A binder for this site has to solve two chemical problems at once. The surface, formed mostly by helices, mixes exposed leucines with aspartates and glutamates, so nonpolar side chains need covering while the acids beside them keep access to water or to a polar partner. The target is an HPt domain-containing protein from Saccharospirillum, and the sequence may be just one domain of it. The binder is a nanobody of 119 residues, numbered sequentially along the chain.

Target sequence: MTADQPDQHLDDAALTDLRDLLEDDFSDLIETFLGDARERYTELVALNQHPEPDAQTVRGTAHSFKGSCLNVGVTRLAQLCRRLEEMANADQLDSVDSLLADIGTELTEVERLLRSQYL

Starting nanobody: QVQLVESGGGLVQAGGSLRLSCAASGSIENFLALGWYRQAPGKQRELVAAIINGGYKKYADSVKGRFTISRDNAKNTVYLQMNSLKPGDTAVYYCNLFQRAGGRRNEYWGQGTQVTVSS

Here is the predicted structure of the unmutated complex.
């Protein structure tokens, strides 16, 4: 069944509004977002490789990553980060491997889309 | 609906300072951008300063180093500190907030506050 999904990779209207407002500064905003996103993802992967991942640190990193995504209209990645934050807050980190893989896949797609459509 | 009320305008000598305030009737946490625009007689409205969600600030070249935008989320208020004022800064200053919700762009303007800089 194909459900009507509001799950876009990017909020193109929001990104266009930011580009129009920021003009020459817009590319710096996007490059900073992408750099920060890769660092946060690398941290999450390292945390999950620990035999007993620190749930509080995973939650904090997921929360910050979610916030960064929302600030620039990266909506699907924000949703994935919210799910990770919720799982960490519930101390349910024993089954996050597939979610982290989904986050990594989505980050790769977001970078491709941002670079091809906005940079 | 968000209502915006500017205050702090007035008459000031060149070289002087003013601080404008923009009080919002509701939360400003879910906005895309909040900013100050100005319009001098016979001219088009122009961006003076903006702060986007996430804290990035943009200034018009003509005011860089002299004006500072800031916000106080607890008071739902944004400020424009204007130092080293010049007669060319004379204009009506407008507060603006826009956000996207439910796929719609919602934009709000204040009534304006007059700033007059005498030589």
């Amino acid at each position: 069944m194909t459900a009507d999904q509001p799950d876009q990779h990017l909020d193109d209207a929001a990104l266009t509004d930011l580009r129009d407002l920021l003009e020459d500064d817009f590319s710096d905003l996007i490059e900073t977002f992408l750099g920060d996103a890769r660092e946060r993802y690398t941290e999450l992967v390292a945390l999950n490789q620990h035999p007993e991942p620190d749930a509080q640190t995973v939650r904090g990193t997921a929360h910050s990553f979610k916030g960064s995504c929302l600030n620039v209209g990266v909506t699907r990645l924000a949703q994935l980060c919210r799910r990770l934050e919720e799982m960490a807050n519930a101390d349910q980190l024993d089954s996050v491997d597939s979610l982290l893989a989904d986050i990594g896949t989505e980050l790769t797609e977001v970078e491709r889309l941002l670079r091809s459509q906005y940079l | 609906q968000v209502q915006l009320v500017e205050s702090g305008g007035g008459l000031v000598q060149a070289g002087g300072s003013l601080r404008l305030s923009c009080a919002a009737s509701g939360s400003i946490e879910n906005f895309l951008a909040l900013g100050w625009y100005r319009q001098a007689p016979g001219k088009q409205r122009e961006l003076v300063a903006a702060i986007i969600n996430g804290g990035y600030k943009k200034y018009a070249d003509s005011v860089k180093g002299r004006f500072t935008i800031s916000r106080d989320n607890a008071k739902n208020t944004v400020y424009l500190q204007m130092n080293s004022l010049k007669p060319g800064d004379t204009a009506v200053y407008y507060c603006n907030l826009f956000q996207r919700a439910g796929g719609r762009r919602n934009e709000y303007w204040g009534q304006g506050t007059q700033v007059t800089v005498s030589s």

All structures and effects here come from computational prediction, and none has been confirmed by experiment. Each step makes substitutions in the template, meaning the best design so far, and is judged against it.

At the outset, the nanobody's Leu32 in CDR1, Leu47 in the framework, and Ala50 and Ile52 in CDR2 together cover the target's Leu18, Leu21, Leu22 and Leu29. Around them, the nanobody's Lys58 and Arg100 pair with target acids.

The first step combines Ala50 to Asn with Arg100 to Lys in CDR3. Ala50 rests against the target's Leu21, while Arg100 lies along its Ala13 and Ala14 and forms a salt bridge with Asp17. The variant is predicted to bind far worse and has no reliable placement on the target. An amide may sit poorly against leucine, or lysine may not reproduce arginine's contacts, but the two effects cannot be separated.

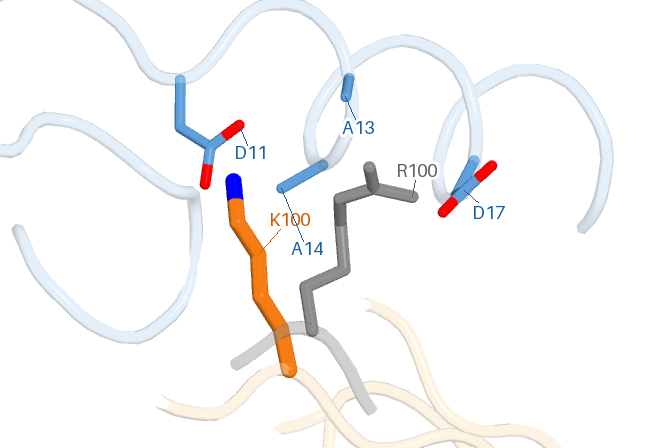
Arg100 to Lys, laid onto the template's pose near the target's Asp11, Ala13, Ala14 and Asp17, with the old side chain gray, the new one orange and target residues blue. The close-ups each come from a single predicted structure, whose polar contacts are dashed; the text goes by what most predictions agree on, which may be fewer bonds.

Arg100 to Phe, made alone, replaces that same partner of the target's Asp17 with an aromatic ring. The calculation strongly disfavors it, and no convincing complex emerges. A ring cannot form the salt bridge, which this template probably depends on.

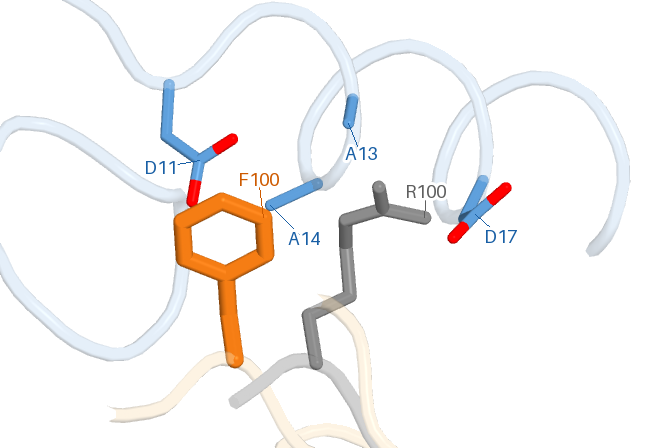
Arg100 to Phe, with the target's Asp11, Ala13, Ala14 and Asp17.

Gly54 to Pro alters a CDR2 residue that only grazes the target's Asn71. This is predicted to diminish binding sharply, leaving the pose uncertain. So faint a contact explains little, though proline restricts the backbone and may forbid a loop shape that glycine allows.

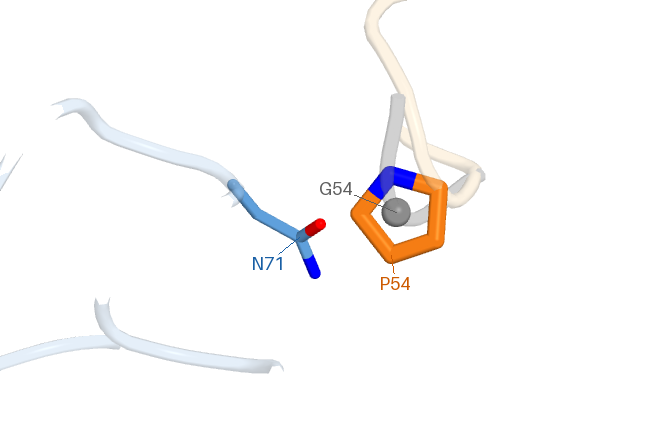
Gly54 to Pro, laid onto the template's pose beside the target's Asn71.

Lys58 to Arg keeps the charge at a busy CDR2 position. The lysine touches the target's Leu21 and Leu22, hydrogen-bonds to the Leu22 backbone and forms salt bridges with Glu23 and Asp25. Predicted binding is far worse, with no dependable pose. The broad, flat guanidinium group may not fit where lysine's compact amine does.

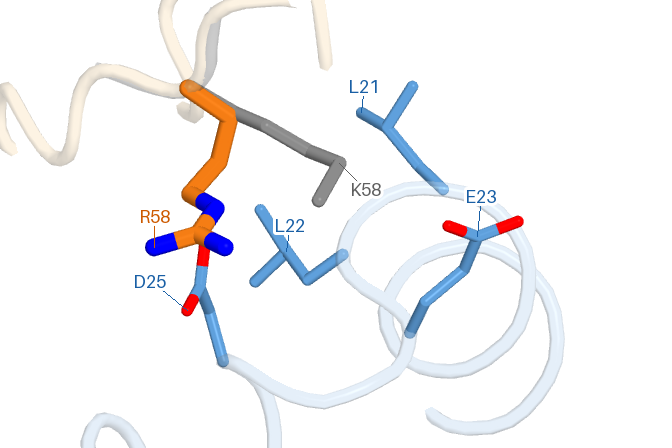
Lys58 to Arg, laid onto the template's pose among the target's Leu21, Leu22, Glu23 and Asp25.

Tyr56 to Arg, also in CDR2, replaces a ring lying against the target's Leu22 and Asp25. The variant is predicted to bind worse. Arginine forms a salt bridge with the target's Asp28 and touches Leu29, but gives up the old contacts. Nearby, the nanobody's Ile52 gains contact with the target's Leu21 as Lys58 loses it. An exposed ion pair probably does not repay the loss of a ring over leucine.

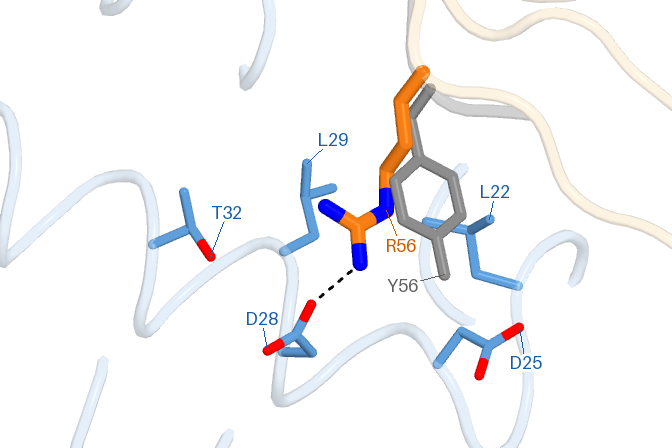
Tyr56 to Arg, with the target's Leu22, Asp25, Asp28, Leu29 and Thr32.

Ile52 to Thr shortens a side chain nestled among the target's Leu18, Leu22 and Leu29. This is predicted to boost binding, and the variant becomes the template. Threonine keeps only the Leu22 contact, while the neighboring nanobody residue Asn53 gains a hydrogen bond to the target's Asn71. A smaller branched side chain may let CDR2 settle into a better position.

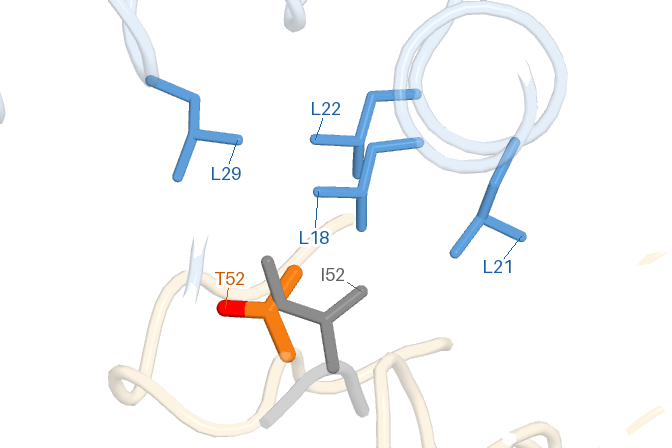
Ile52 to Thr, with the target's Leu18, Leu21, Leu22 and Leu29.

Thr52 to Ala trims the same position further, from a side chain that touches the target's Leu22. The calculation disfavors this heavily and cannot place the nanobody with confidence. Alanine is probably too small to fill the space, and it also lacks threonine's hydroxyl.

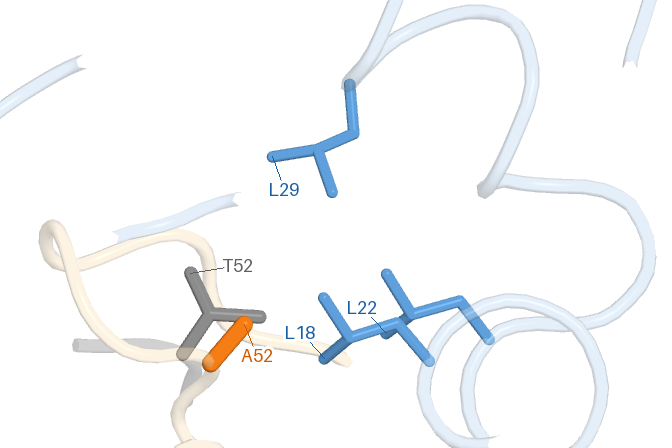
Thr52 to Ala, with the target's Leu18, Leu22 and Leu29.

Phe98 to Asp changes a CDR3 residue whose ring leans on the target's Asp17. It is predicted to diminish binding. The new carboxylate sits close to that of Asp17, so repulsion is the likely cause.

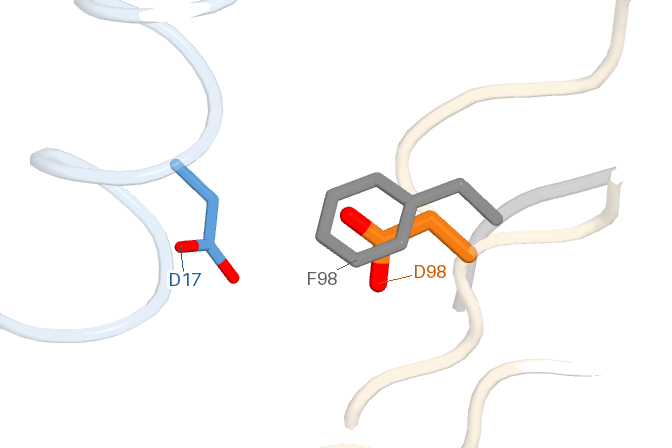
Phe98 to Asp, beside the target's Asp17.

Asn53 to Gly removes the CDR2 side chain at the position that hydrogen-bonds to the target's Asn71. The variant is predicted to bind better and takes over as the template. Glycine makes only light contact with Asn71, so the contacts do not explain the gain. Extra backbone freedom may help the loop fit.

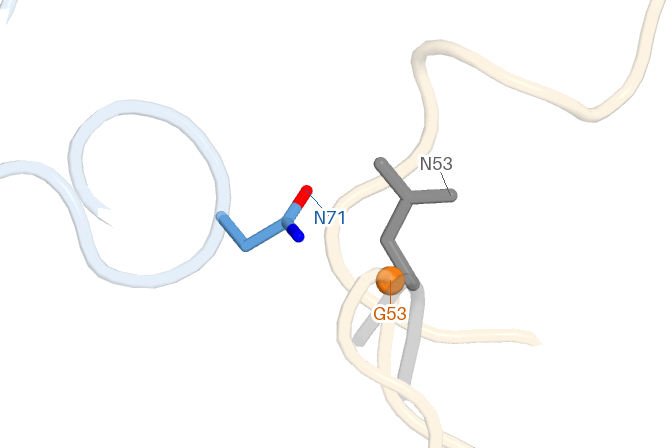
Asn53 to Gly, beside the target's Asn71.

Arg105 to Leu acts on a CDR3 residue that, in this template, forms a salt bridge with the target's Asp17. The step is strongly disfavored by the calculation, which yields no trustworthy pose. As with Phe98 to Asp, the result suggests that Asp17 needs positive charge around it.

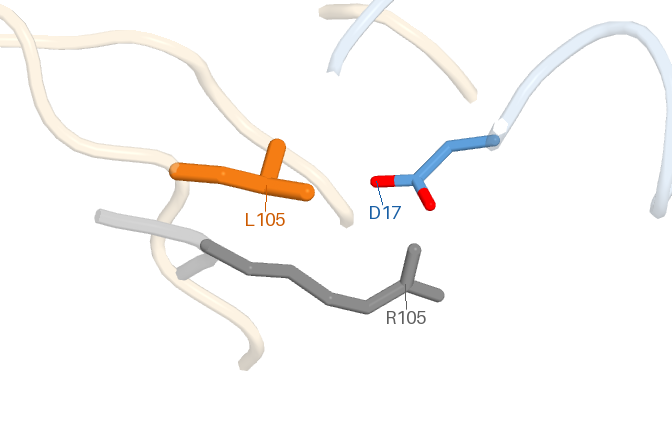
Arg105 to Leu, beside the target's Asp17.

Gly54 to Ala adds a methyl group where the nanobody just brushes the target's Asn71. The variant is predicted to bind far worse. Alanine makes only marginal contacts with the target's Leu29, Asn71 and Val72, which hardly account for such a loss. In this template, the loop may need a conformation that suits glycine.

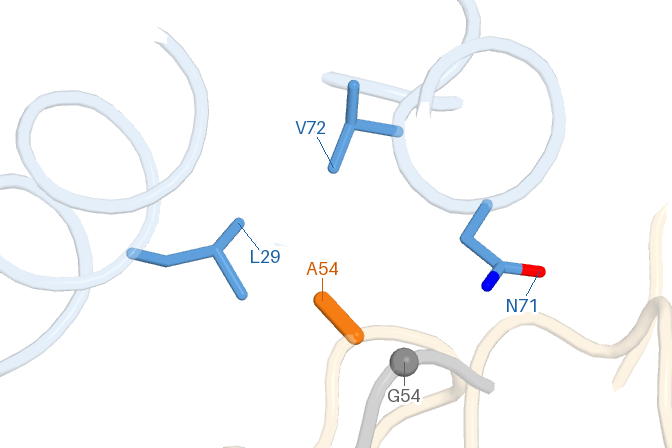
Gly54 to Ala, with the target's Leu29, Asn71 and Val72.

Ala33 to Ile enlarges a CDR1 residue that scarcely reaches the target's Leu21. This is predicted to diminish binding greatly. Isoleucine does contact the target's Leu18 and Leu21, and the nanobody's Thr52 reaches Leu18, but its Phe98 loses touch with Leu21. The added bulk probably disturbs its neighbors' fit, so more nonpolar contact need not mean a better interface.

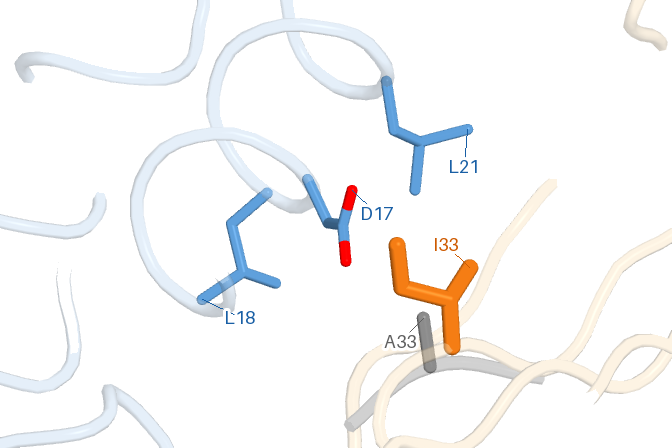
Ala33 to Ile, with the target's Asp17, Leu18 and Leu21.

The next step pairs Ala33 to Ile with Tyr56 to Phe. Ala33 is again at the fringe of the target's Leu21, and Tyr56 now spans its Leu22, Asp25, Asp28 and Leu29. The pair is predicted to bind worse. Ile33 contacts the target's Leu18, Leu21 and Leu22, while Phe56 keeps the tyrosine's partners except Leu22. The nanobody's Ala50 and Thr52 lose their contacts with Leu21 and Leu22, respectively, again suggesting crowding. The loss is milder than with Ile33 alone, so Phe56 may offset some of it.

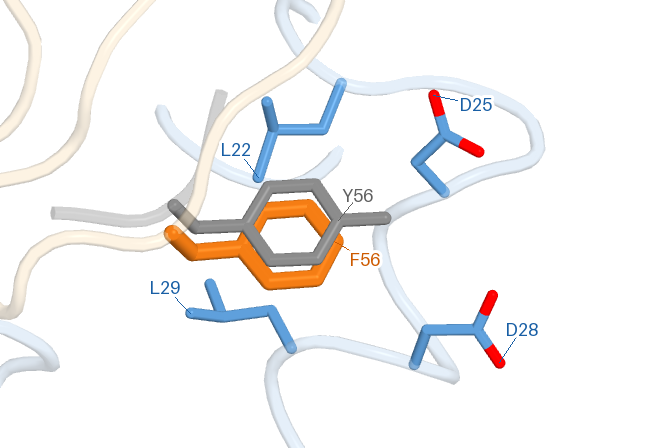
Tyr56 to Phe, with the target's Leu22, Asp25, Asp28 and Leu29.

Phe98 to Lys and Arg100 to Phe together exchange the places of a ring and a positive charge in CDR3. Phe98 touches the target's Asp17 and Leu21. Arg100 lies against the target's Ala13 and Ala14, hydrogen-bonds to the Ala13 backbone and pairs with Asp17. The calculation favors the combination, and both substitutions enter the template.

The pose shifts. Lys98 rests against the target's Asp17, and Phe100 reaches its Asp11, Leu70 and Thr75. CDR1 also gains contacts: the nanobody's Glu29 hydrogen-bonds to the target's His63, its Asn30 meets Leu70, and its Phe31 backbone hydrogen-bonds to Asn71. The nanobody's Lys58 loses its salt bridge with the target's Asp25. Lys98 may keep positive charge near Asp17 and so free position 100 for a ring. Phe100 alone was disfavored, but in an earlier template, so neither substitution can take sole credit.

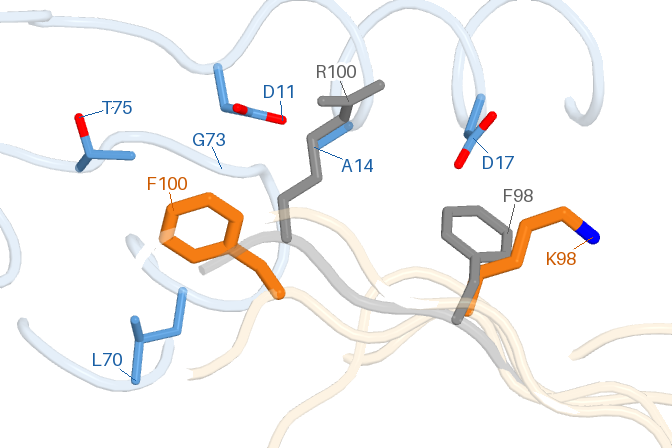
Arg100 to Phe and Phe98 to Lys, with the old binder laid onto the new pose near the target's Asp11, Asp17, Leu70 and Thr75.

Phe31 to Tyr in CDR1 comes together with Lys58 to Arg. Phe31 hydrogen-bonds through its backbone to the target's Asn71, and Lys58 pairs with the target's Glu23. This step is predicted to diminish binding. Both interactions survive, and Arg58 adds a hydrogen bond to the target's Leu21 backbone. However, the nanobody's Gly53 loses a backbone hydrogen bond to Asn71, and its Arg105 loses contact with the target's Ala13. Arginine may nudge the binder out of place, consistent with its earlier result, though Tyr31 could also contribute.

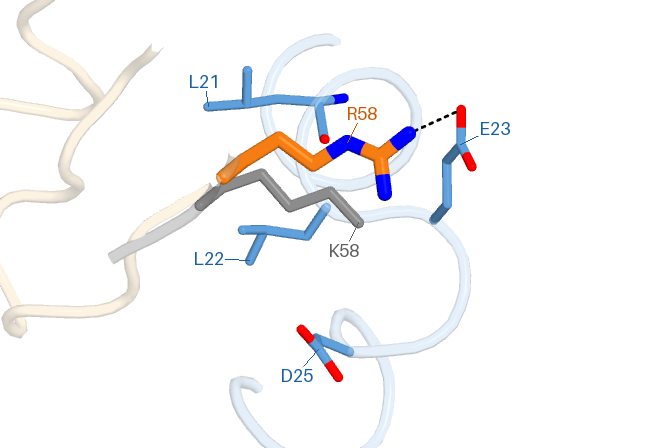
Lys58 to Arg, with the target's Leu21, Leu22, Glu23 and Asp25.

Thr52 to Ile restores the starting residue where threonine now touches the target's Leu22 and Leu29. The variant is predicted to bind far worse. Isoleucine contacts Leu21 and Leu22, while the nanobody's Glu29, Asn30 and Gly53 lose their links to the target's His63, Leu70 and Asn71, respectively. The larger side chain probably holds the loops away from that part of the site.

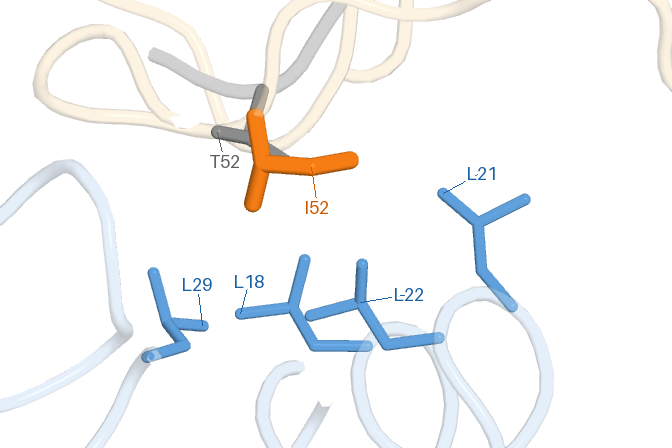
Thr52 to Ile, with the target's Leu18, Leu21, Leu22 and Leu29.

Tyr56 to Phe, this time alone, removes the hydroxyl from a ring that in the present pose only skims the target's Asp25. It is predicted to boost binding and is carried into the template. Phenylalanine lies against the target's Leu22, Asp28, Leu29 and Thr32, while the nanobody's Thr52 gains contact with Leu18 and its Lys58 with Leu21. With no hydroxyl to keep solvated, the ring can probably sink further toward the leucines.

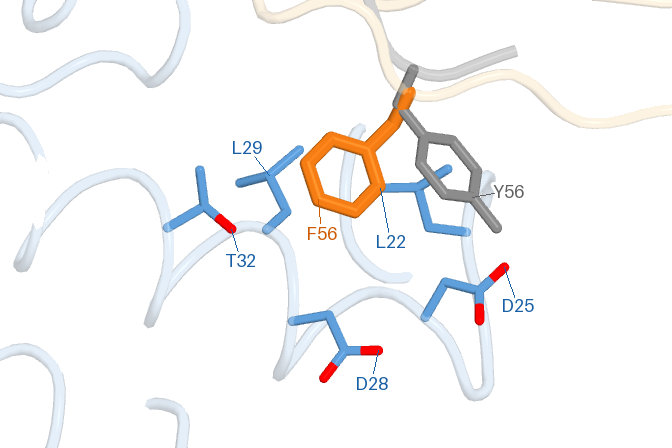
Tyr56 to Phe, with the target's Leu22, Asp25, Asp28, Leu29 and Thr32.

Gly54 to Ala is tried in this template too, where the glycine still lies at the edge of the target's Asn71. Predicted binding is essentially unchanged, and the template keeps glycine. Alanine lightly touches the target's Leu29 and Asn71. Its earlier cost therefore seems to depend on context, and the shifted pose may accommodate a methyl group.

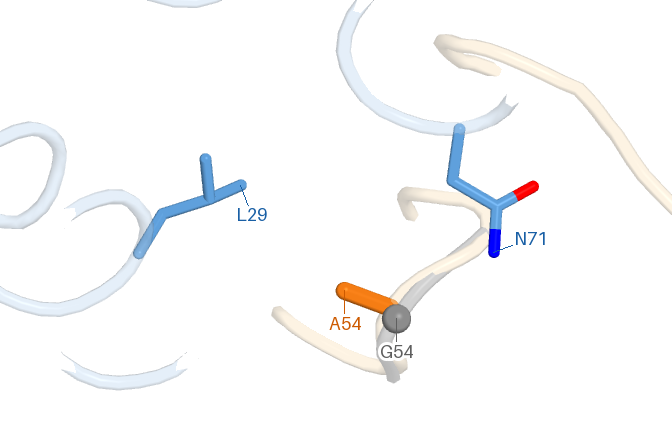
Gly54 to Ala, with the target's Leu29 and Asn71.

Asn106 to Gln lengthens a CDR3 residue with no consistent target contact. The calculation is indifferent to it, and Asn106 stays. Glutamine makes no steady contact either, which probably explains the neutral result.

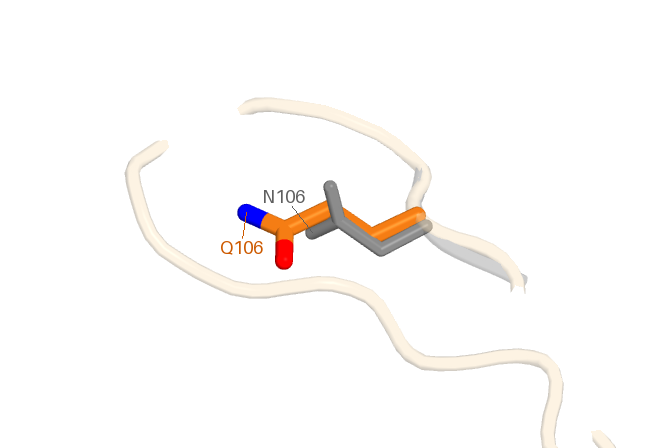
Asn106 to Gln, with no target residue near enough to be drawn.

The best design overall carries Ile52 to Thr, Asn53 to Gly, Tyr56 to Phe, Phe98 to Lys and Arg100 to Phe. It is predicted to bind far better than the starting nanobody, with a confidently modelled interface.

Final nanobody: QVQLVESGGGLVQAGGSLRLSCAASGSIENFLALGWYRQAPGKQRELVAAITGGGFKKYADSVKGRFTISRDNAKNTVYLQMNSLKPGDTAVYYCNLKQFAGGRRNEYWGQGTQVTVSS

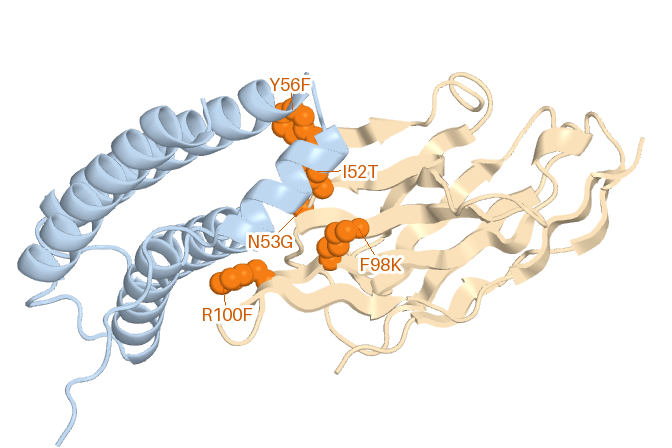
The whole final complex, with the target pale blue, the binder pale orange and the side chains that differ from the start as orange spheres.

For this target, the predictions favor close but uncrowded cover of its Leu18, Leu21, Leu22 and Leu29. The nanobody supplies that through Leu32, Leu47, Ala50, Thr52 and Phe56. Position 52 does best with threonine, between alanine and isoleucine in size, position 56 with a plain aromatic ring, and position 33 with a small side chain.

At the acidic rim, the predictions favor positive charge: the nanobody's Arg105 and Lys98 by the target's Asp17, and Lys58 by its Glu23. With Lys98 present, Phe100 extends the interface to the target's Leu70 and Thr75. The nanobody's Glu29 and Asn30 meet the target's His63 and Leu70, while the backbones of Phe31 and the flexible Gly53 hydrogen-bond to its Asn71.

The calculations argue against an acid near the target's Asp17 or a net loss of positive charge there. On the nanobody, they also disfavor isoleucine at 33 or 52, arginine at 56 or 58, and proline at 54, where glycine is the safest choice. Several effects differ between templates, so a substitution is best judged in the pose where it will be used.